# Fitting a helical minibinder to trehalose-6-phosphate synthase

This site on *Bradyrhizobium* trehalose-6-phosphate synthase poses a problem of mixed chemistry. Aliphatic and aromatic side chains from helices and strands form a greasy surface, with arginines at either end. A binder has to cover the nonpolar middle while meeting flexible, charged edges.

Target sequence: MKLVVITNRAAPFDPNKPQTGGLAAGLEPVVERSGAVWIGSSKTRGDGIERPLPLVPTGAGHVARLDLPVADHPGYYRGYSNSTLWPALHSLPERMSVSEDDFGSYRRINDFIARAAFDVRDRDAFWVHDYHLLPLGPICIGSASSGRQAFFYTRHGRRPK

Starting minibinder, 91 residues: MTEEEMFNLFLKYINKEMYVKDGEVILDLGKIIKKILNSDLSPDELLFLYMFLSFLESTVNEKKEKGEKVTLDDVKKAFIKAVSVFIDIFQ

In silico complex, binder last:
């Protein structure tokens, strides 16, 4: 199977930290055994210049950690994702904040990730985690591909940190 | 992988780790994922279980934010969703 998993953050596995709640800590071992490709952000922010997807062999699979553009990351993560989308998706309108600048950043980050993910467009399916990355499906489907692609999403119910 | 095989995986790795009290499902997702990762599962079996657990975690987190209890129906819905998605991908 040729699955791509895309998450907001691709945290390195740390065997010295207790597993405290999420399944994200188990994703790297799953990638190692399944042959999946895992794309997510790194700890570091970047300049926004498009670069080839930095695929690192990880057992039978690969991990690619992207340095998301520093200029857009706050509006993408704290802004649109966590102050607009999360409250809207959980019917909490009193917590919503709406900003055109934040939405602009949100779109640019999703476009940045979609362009990087084009390097693995030959895969069968894309599993996109959470609301940060909702536009990826339309962006990627609008691009030429060699085969049929399926997109499916997991909505994160947990309050953002 | 068949629907029957997927259900047998649920029985072996999830149902045995589940406890129901007063209509609330009690389970430890961290414990379950550790058990799965320590098992001799095929790539497809591992992906299915991880996918199911991810859909279940999404529901658990949503219910917690709303102050609601996780029910057996929530677990059933997550299982059905994982079966549906897995069949669509792997045909």
């Amino acid at each position: 199977m040729k699955l791509v998993v895309i998450t907001n953050r691709a945290a390195p596995f740390d065997p010295n930290k207790p597993q405290t709640g999420g399944l994200a800590a188990g994703l790297e071992p799953v990638v190692e055994r399944s042959g999946a490709v895992w794309i997510g952000s790194s700890k570091t922010r970047g300049d926004g210049i498009e670069r080839p997807l930095p695929l690192v062999p990880t057992g039978a699979g690969h991990v690619a950690r992207l340095d998301l553009p520093v200029a857009d990351h706050p509006g993408y993560y704290r802004g649109y994702s966590n102050s607009t989308l999360w409250p809207a998706l959980h019917s909490l309108p009193e917590r919503m904040s709406v900003s055109e600048d934040d939405f602009g950043s949100y779109r640019r980050i999703n476009d940045f990730i979609a362009r990087a993910a084009f390097d693995v467009r030959d895969r069968d399916a894309f599993w996109v985690h959470d609301y940060h990355l909702l536009p990826l499906g339309p962006i990627c489907i609008g691009s030429a591909s060699s085969g049929r692609q399926a997109f499916f999403y997991t909505r994160h119910g947990r309050r953002p940190k | 992988m068949t629907e029957e095989e997927m259900f047998n995986l649920f029985l072996k790795y999830i149902n045995k780790e589940m406890y129901v009290k007063d209509g609330e499902v009690i389970l430890d997702l961290g414990k379950i994922i550790k058990k799965i990762l320590n098992s001799d599962l095929s790539p497809d079996e591992l992906l299915f279980l991880y996918m199911f657990l991810s859909f279940l975690e999404s529901t658990v987190n949503e219910k917690k934010e709303k102050g609601e209890k996780v029910t057996l129906d929530d677990v059933k819905k997550a299982f059905i969703k994982a079966v549906s998605v897995f069949i669509d991908i792997f045909q």

All structures here are computed, and each outcome reflects a prediction model's assessment of the interface, not a measurement.

The binder lays its third helix across the target, from Arg33 and Ser34, past Leu23 and Trp127, to the loop spanning Arg155 to Arg159. Its second helix flanks the target's Leu23 and Pro29, and its fourth covers the target's Met1 and Phe152. Each step modifies the running best, initially the starting design, and is compared with it.

## Step 1

With Ser54→Ile and Lys81→Gln, the design is expected to be a much weaker binder. In helix 3, Ser54 rests against the target's Trp127, and isoleucine also reaches Leu23 and His129. The binder's Tyr50, however, loses both its Trp127 contact and its hydrogen bond to the Leu23 backbone, suggesting crowding. Gln81 gives up only a glancing contact with the target's Tyr153.

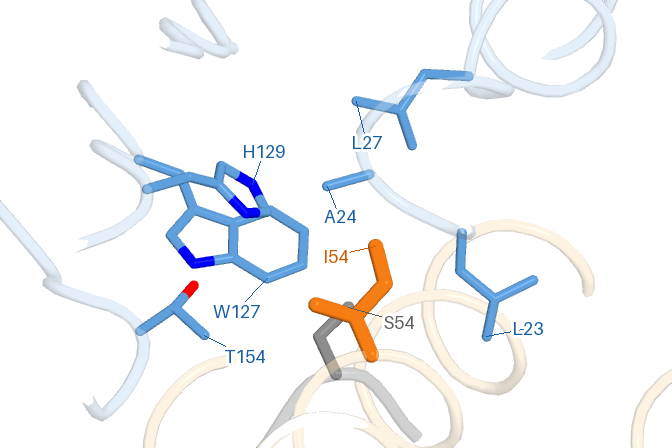
Ser54→Ile near the target's Leu23, Trp127 and His129, with the old side chain gray, the new one orange and target residues blue. Throughout, dashed lines are the polar contacts of just the one model drawn; the description keeps to bonds found in a majority of the models.

## Step 2

Tyr50→Glu, Ser54→Ile and Glu65→Pro rank far lower. The model cannot place this variant reliably, so only the old contacts guide us. Tyr50 lies among the target's Leu23, Leu27, Val30 and Trp127, an unfriendly setting for a carboxylate. Proline could also distort helix 3 where it meets the target's Arg158 and Arg159.

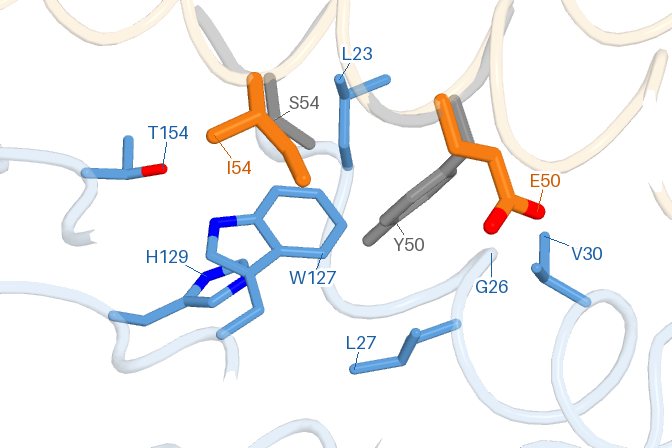
Tyr50→Glu and Ser54→Ile, overlaid on the earlier pose, with the target's Leu23, Val30 and Trp127.

## Step 3

Leu37→Met and Phe90→Met are predicted to destabilize the complex severely. Met37, in helix 2, keeps leucine's contact with the target's Pro29 and its backbone hydrogen bond to Arg33. Met90 only grazes the target's Met1, which the phenyl ring covered, and the binder's Leu47 and Glu65 also lose contacts. Poorer coverage of Met1 may contribute.

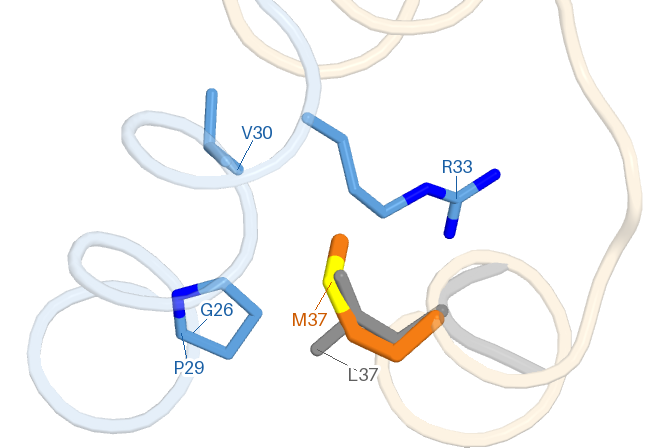
Leu37→Met beside the target's Pro29 and Arg33.

## Step 4

Asp88→Asn and Ile89→Leu, both in helix 4, leave the ranking essentially unchanged, and neither is kept. Position 88 has no consistent partner before or after. Leucine meets the same target residues as isoleucine, Met1, Ala125 and Phe152, so this patch seems to accept either isomer.

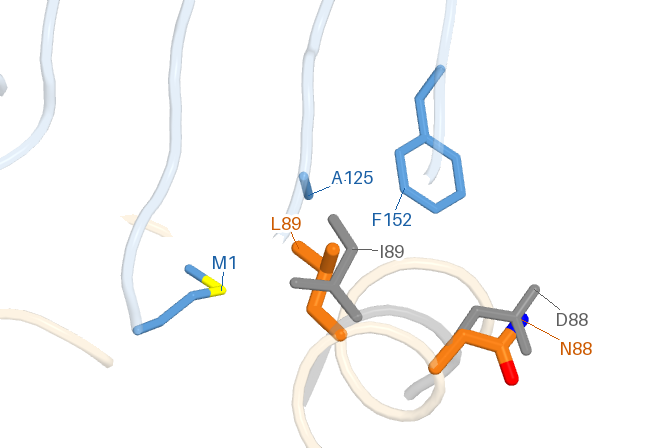
Ile89→Leu and Asp88→Asn with the target's Met1, Ala125 and Phe152.

## Step 5

Together, Glu57→Ile, Asn61→Tyr and Phe90→Val are expected to reduce affinity sharply. No dependable binding geometry emerges. Isoleucine cannot reproduce glutamate's side-chain hydrogen bonding near the target's Leu23 backbone, tyrosine adds bulk beside its Gly157 and Arg158, and valine offers less cover for its Met1. Any of these could matter.

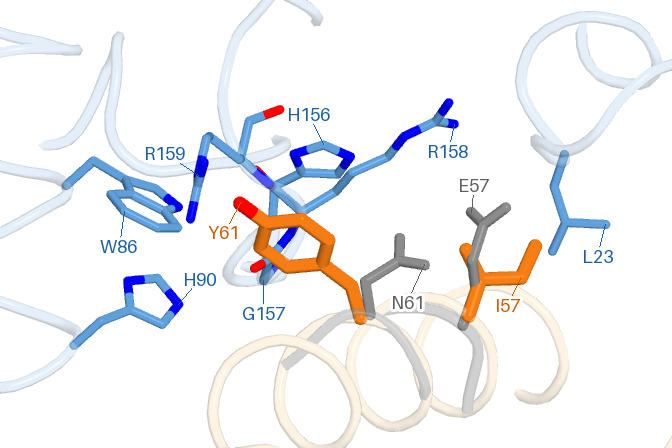
Asn61→Tyr and Glu57→Ile, superimposed on the earlier pose, near the target's Leu23, Gly157 and Arg158.

## Step 6

Leu53→Tyr, Ser54→Gly and Ile89→Leu come out behind in the prediction. Tyr53 trades contact with the target's Leu23 for a hydrogen bond to the Gly22 backbone, and the binder's Ile33 and Tyr50 also stop packing against Leu23. Gly54 offers little surface, and Leu89 retains only the target's Ala125. Since Leu89 was tolerated in step 4, the helix 3 substitutions are the likelier cause.

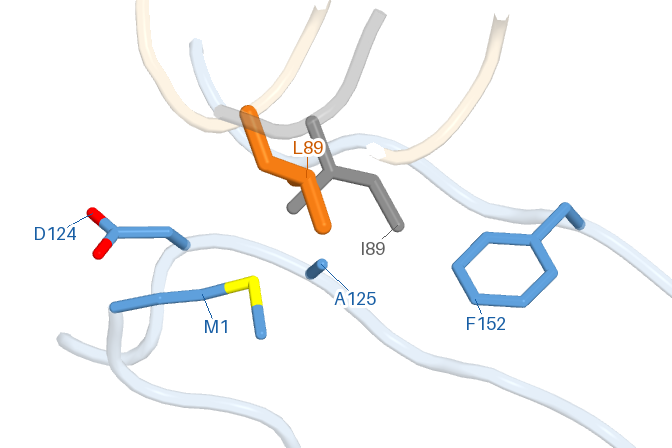
Ile89→Leu among the target's Met1, Ala125 and Phe152.

## Step 7

The variant carrying Leu53→Phe, Ser54→Thr and Glu57→Asp ranks lower. Thr54 adds the target's Thr154 to its Trp127 contact, while Asp57 leaves Gly22 and Leu23 for a salt bridge with the target's Arg158. Phe53 merely brushes Leu23, and the binder's Tyr50 again loses its packing there. As in step 6, an aromatic at 53 accompanies poorer burial of that leucine.

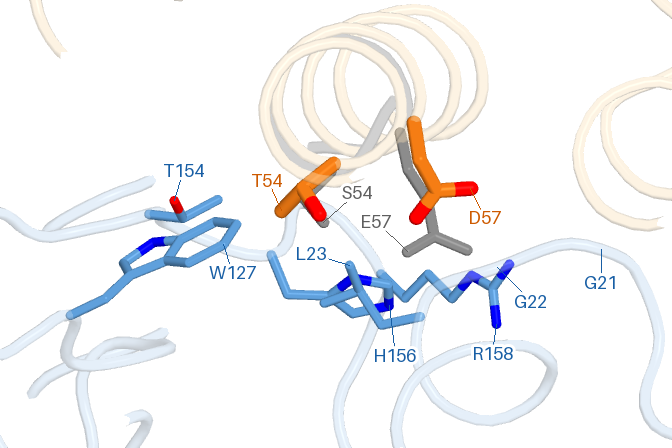
Glu57→Asp and Ser54→Thr with the target's Leu23, Trp127, Thr154 and Arg158.

## Step 8

A far weaker binder is expected from Pro43→His, Leu46→Trp and Lys81→Val. The model finds no convincing arrangement of the two proteins. At the start of helix 3, Pro43 sits against the target's Ser34, and Leu46 against its Val30 and Arg33. Larger rings may not fit so close to the target helix, though the helix 4 substitution could contribute too.

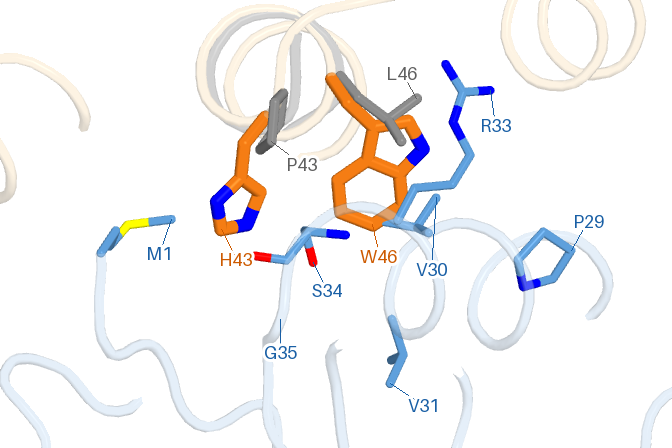
Pro43→His and Leu46→Trp, placed on the earlier pose, facing the target's Val30, Arg33 and Ser34.

## Step 9

Asp44→Trp, Met51→Phe and Val85→Leu are predicted to destabilize the complex greatly. The binding mode becomes uncertain. Met51 lies against the target's Trp127 and Phe152, and Val85 shares Phe152, so enlarging both could overfill that space. Trp44 adds further bulk where aspartate only skimmed the target's Met1.

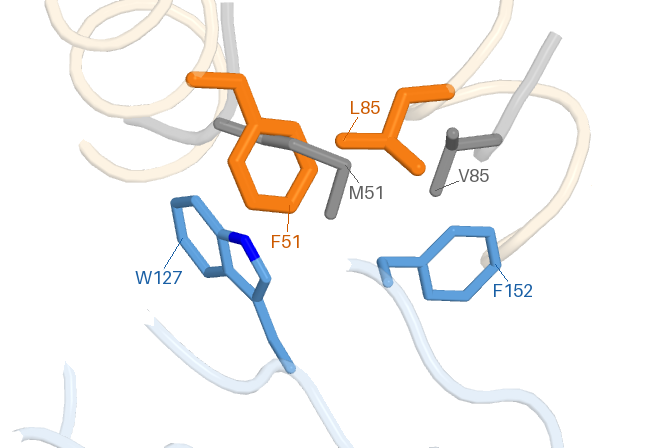
Met51→Phe and Val85→Leu near the target's Trp127 and Phe152.

## Step 10

Ile36→Val, Glu57→Asp and Ser58→Arg are expected to reduce affinity. Position 36 stays marginal to the target's Arg33. Asp57 touches the target's Leu23 without glutamate's hydrogen bond, and Arg58 leans on Thr154, giving up serine's hydrogen bond to the target's Arg155 backbone. Bringing positive charge toward an arginine-rich loop may add to those losses.

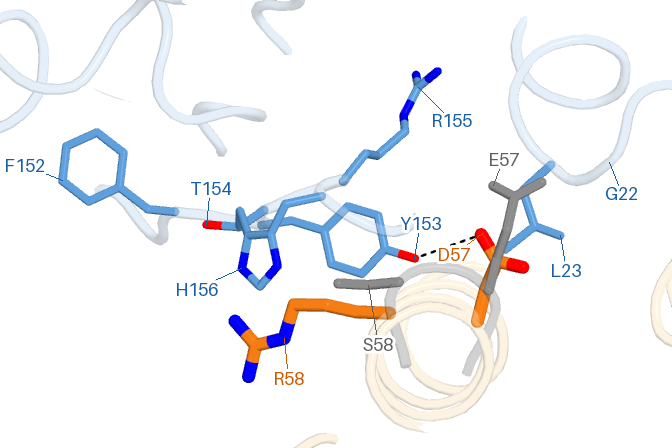
Ser58→Arg and Glu57→Asp with the target's Leu23, Thr154 and Arg155.

## Step 11

With Leu47→Val, Met51→Leu and Glu62→Thr, the design comes out behind in the prediction. Leu47 reaches the target's Met1, Leu3 and Ser34, whereas the shorter valine scarcely reaches Ser34. Thr62 forfeits the salt bridge to the target's Arg155. Leu51 preserves methionine's partners, making the other two substitutions the more plausible explanation.

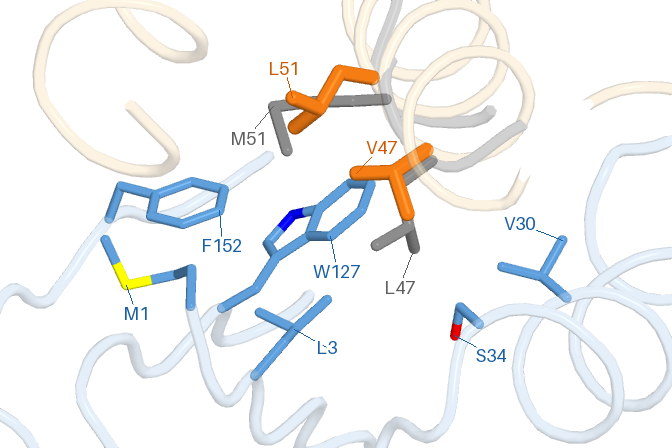
Leu47→Val and Met51→Leu with the target's Leu3, Ser34, Trp127 and Phe152.

## Step 12

Asp40→Lys and Phe55→Val give what is expected to be a weaker binder. Val55 still meets the target's Phe152 but loses the ring's contact with Thr154. In the loop before helix 3, Lys40 drops a faint contact with the target's Arg33 and reverses the charge nearby. The binder's Glu65 also loses its Arg158 contact and its hydrogen bond to the target's Arg159.

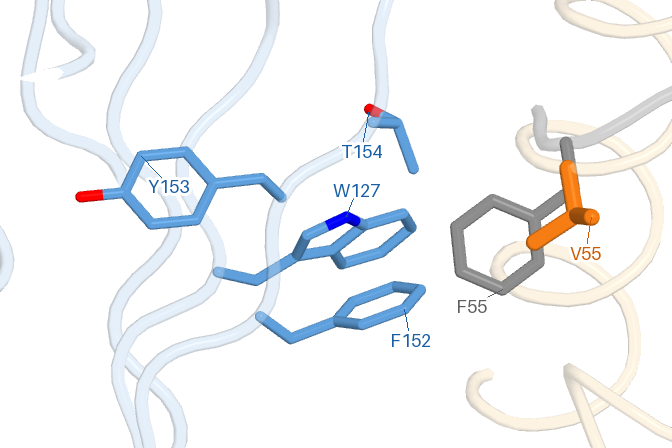
Phe55→Val beside the target's Phe152 and Thr154.

## Step 13

Leu37→Ile and Pro43→Gly are predicted to stabilize the complex, and this variant becomes the running best. Ile37 keeps the same interactions with the target's Pro29 and Arg33, while Gly43 makes less contact than proline did. Elsewhere, the binder's Leu47 gains the target's Val30 and Glu57 hydrogen-bonds to His156, although Asn61 and Glu65 release the target's Arg158. Helix 3 may be settling differently, but neither substitution can be credited alone.

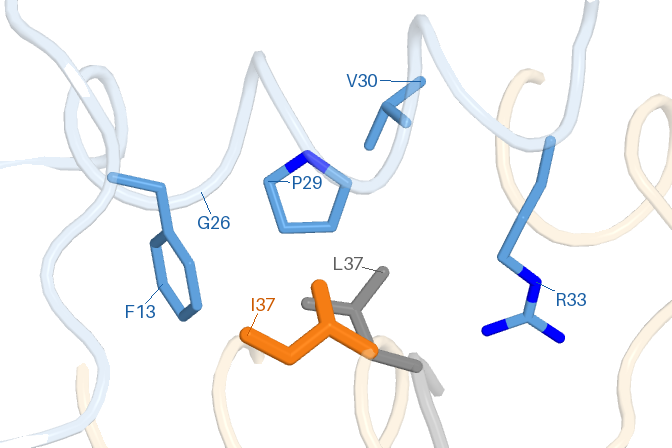
Leu37→Ile next to the target's Pro29, Val30 and Arg33.

## Step 14

Tyr50→Ser, Ser58→Glu and Glu65→Lys rank far below the new running best. Ser50 retains only a contact with the target's Leu23, abandoning the hydrogen bond and the packing against Gly26, Leu27, Val30 and Trp127. Glu58 preserves the hydrogen bond to the target's Arg155 backbone, but Lys65 loses the salt bridge that glutamate now makes with Arg159. The vacated tyrosine site is probably a major cost.

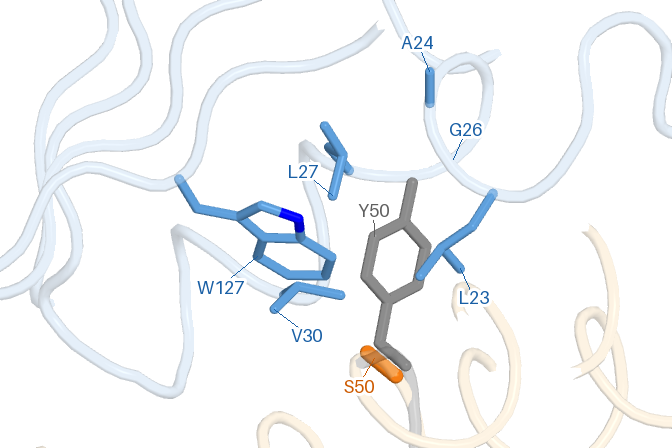
Tyr50→Ser among the target's Leu23, Leu27, Val30 and Trp127.

## Step 15

Leu29→Asn and Asp40→Tyr are expected to reduce affinity greatly. Asn29 loses leucine's light touch on the target's Leu23, Tyr40 remains peripheral to Arg33, and the binder's Leu47 leaves the target's Ser34. These small shifts do not explain so large an effect. A polar residue at 29 might disturb the packing of helix 2.

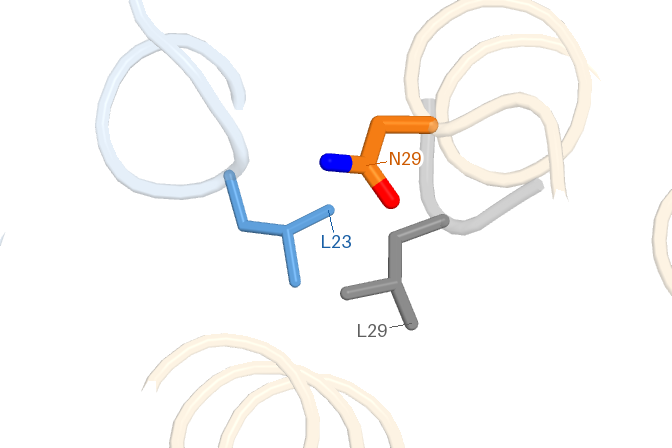
Leu29→Asn near the target's Leu23.

## Step 16

The combination of Tyr50→Met, Ser54→Gln and Asn61→Ser falls far behind in the prediction. Methionine is nonpolar but keeps only the target's Gly26 and Val30, and the hydrogen bond to Leu23 disappears. Gln54 spreads across the target's Leu23, Trp127 and Thr154, while Ser61 loses asparagine's hydrogen bond to the His156 backbone. Hydrophobicity alone seems insufficient at 50, although the other substitutions cloud that reading.

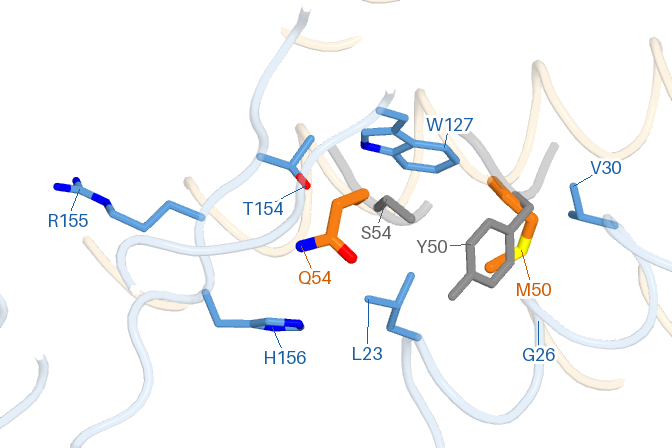
Tyr50→Met and Ser54→Gln with the target's Leu23, Val30, Trp127 and Thr154.

## Step 17

Leu29→Val, Ser54→Thr and Glu57→Asp are expected to enhance affinity, and all three join the running best. Val29 and Thr54 now pack against the target's Leu23, with Thr54 also spanning Trp127 and Thr154. Asp57 exchanges two hydrogen bonds for a salt bridge to the target's Arg158 while staying on Leu23. The binder's Ile33 gains the target's Ala25, and Leu53 loses Leu23.

Thr54 and Asp57 also appeared in step 7, which ranked lower. Phe53 may have masked their value there, but Val29 and the step 13 substitutions differ too.

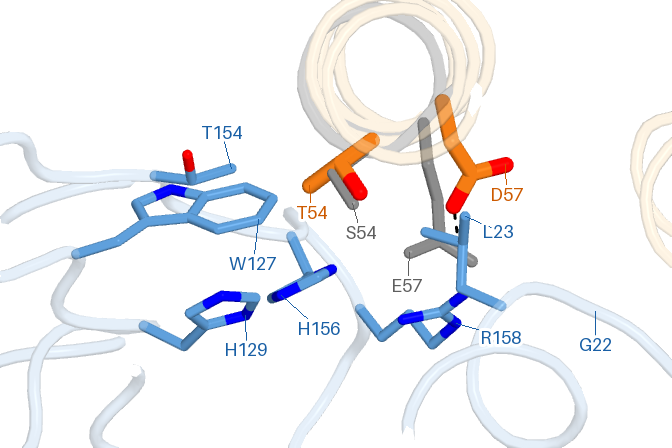
Ser54→Thr and Glu57→Asp with the target's Leu23, Trp127, Thr154 and Arg158.

## Step 18

Gly30→Asp, Met51→Ile and Glu65→Ile are predicted to destabilize the complex. Asp30 gains contacts with the target's Gly21 and Gly22, including a hydrogen bond to the Gly22 backbone. Ile51 stays on the target's Trp127, and Ile65 moves from grazing Arg159 to meeting His90 and Gly157. Meanwhile, the binder's Ile33 loses Ala25 and Phe55 loses Trp127, so new peripheral contacts may come at the expense of central packing.

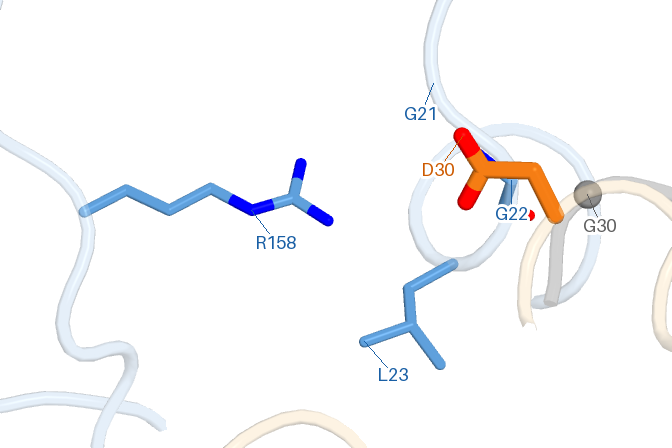
Gly30→Asp beside the target's Gly21 and Gly22.

## The resulting design

The best design overall comes from step 17 and carries Leu29→Val, Leu37→Ile, Pro43→Gly, Ser54→Thr and Glu57→Asp. It ranks higher than the start, and its interface is predicted with confidence.

Final sequence: MTEEEMFNLFLKYINKEMYVKDGEVILDVGKIIKKIINSDLSGDELLFLYMFLTFLDSTVNEKKEKGEKVTLDDVKKAFIKAVSVFIDIFQ

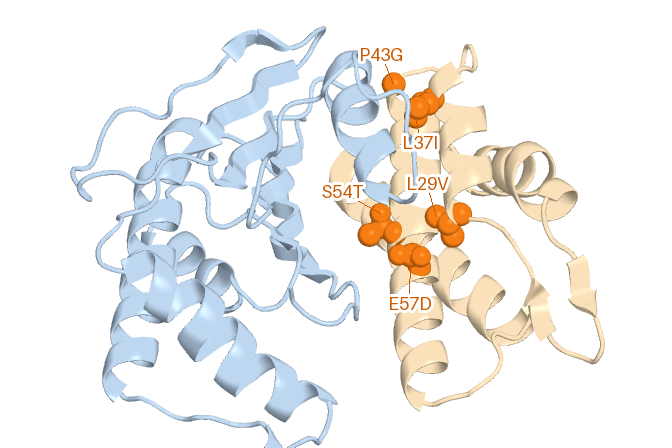
The final complex, with the target pale blue, the binder pale orange and the side chains that differ from the start as orange spheres.

## What this target wants

Every step combined substitutions, so preferences at single positions remain inferences. The predictions favor tyrosine at binder position 50, its ring among the target's Leu23, Leu27, Val30 and Trp127, with a hydrogen bond to the Leu23 backbone. Around it, they favor aliphatic residues at 29, 33 and 37, leucines at 46 and 47, and a compact threonine at 54. The binder's Met51 and Phe55 cover the target's Trp127, while Val85, Ile89 and Phe90 cover the Phe152 and Met1 patch.

At one edge, the favored design offers backbone hydrogen bonds from positions 37, 39 and 41 to the target's Arg33, with glycine nearby at 43. At the other, Asp57 pairs with the target's Arg158, and the small polar Ser58 and Asn61 hydrogen-bond to that loop's backbone.

The predictions argue against replacing the binder's Tyr50, putting aromatics at 53, adding bulk at 43, 46 or 51, going larger than threonine at 54, shrinking 47, 55 or 90, and bringing positive charge toward the target's arginines. They favor added contacts chiefly when the packing around the target's Leu23 and Trp127 survives.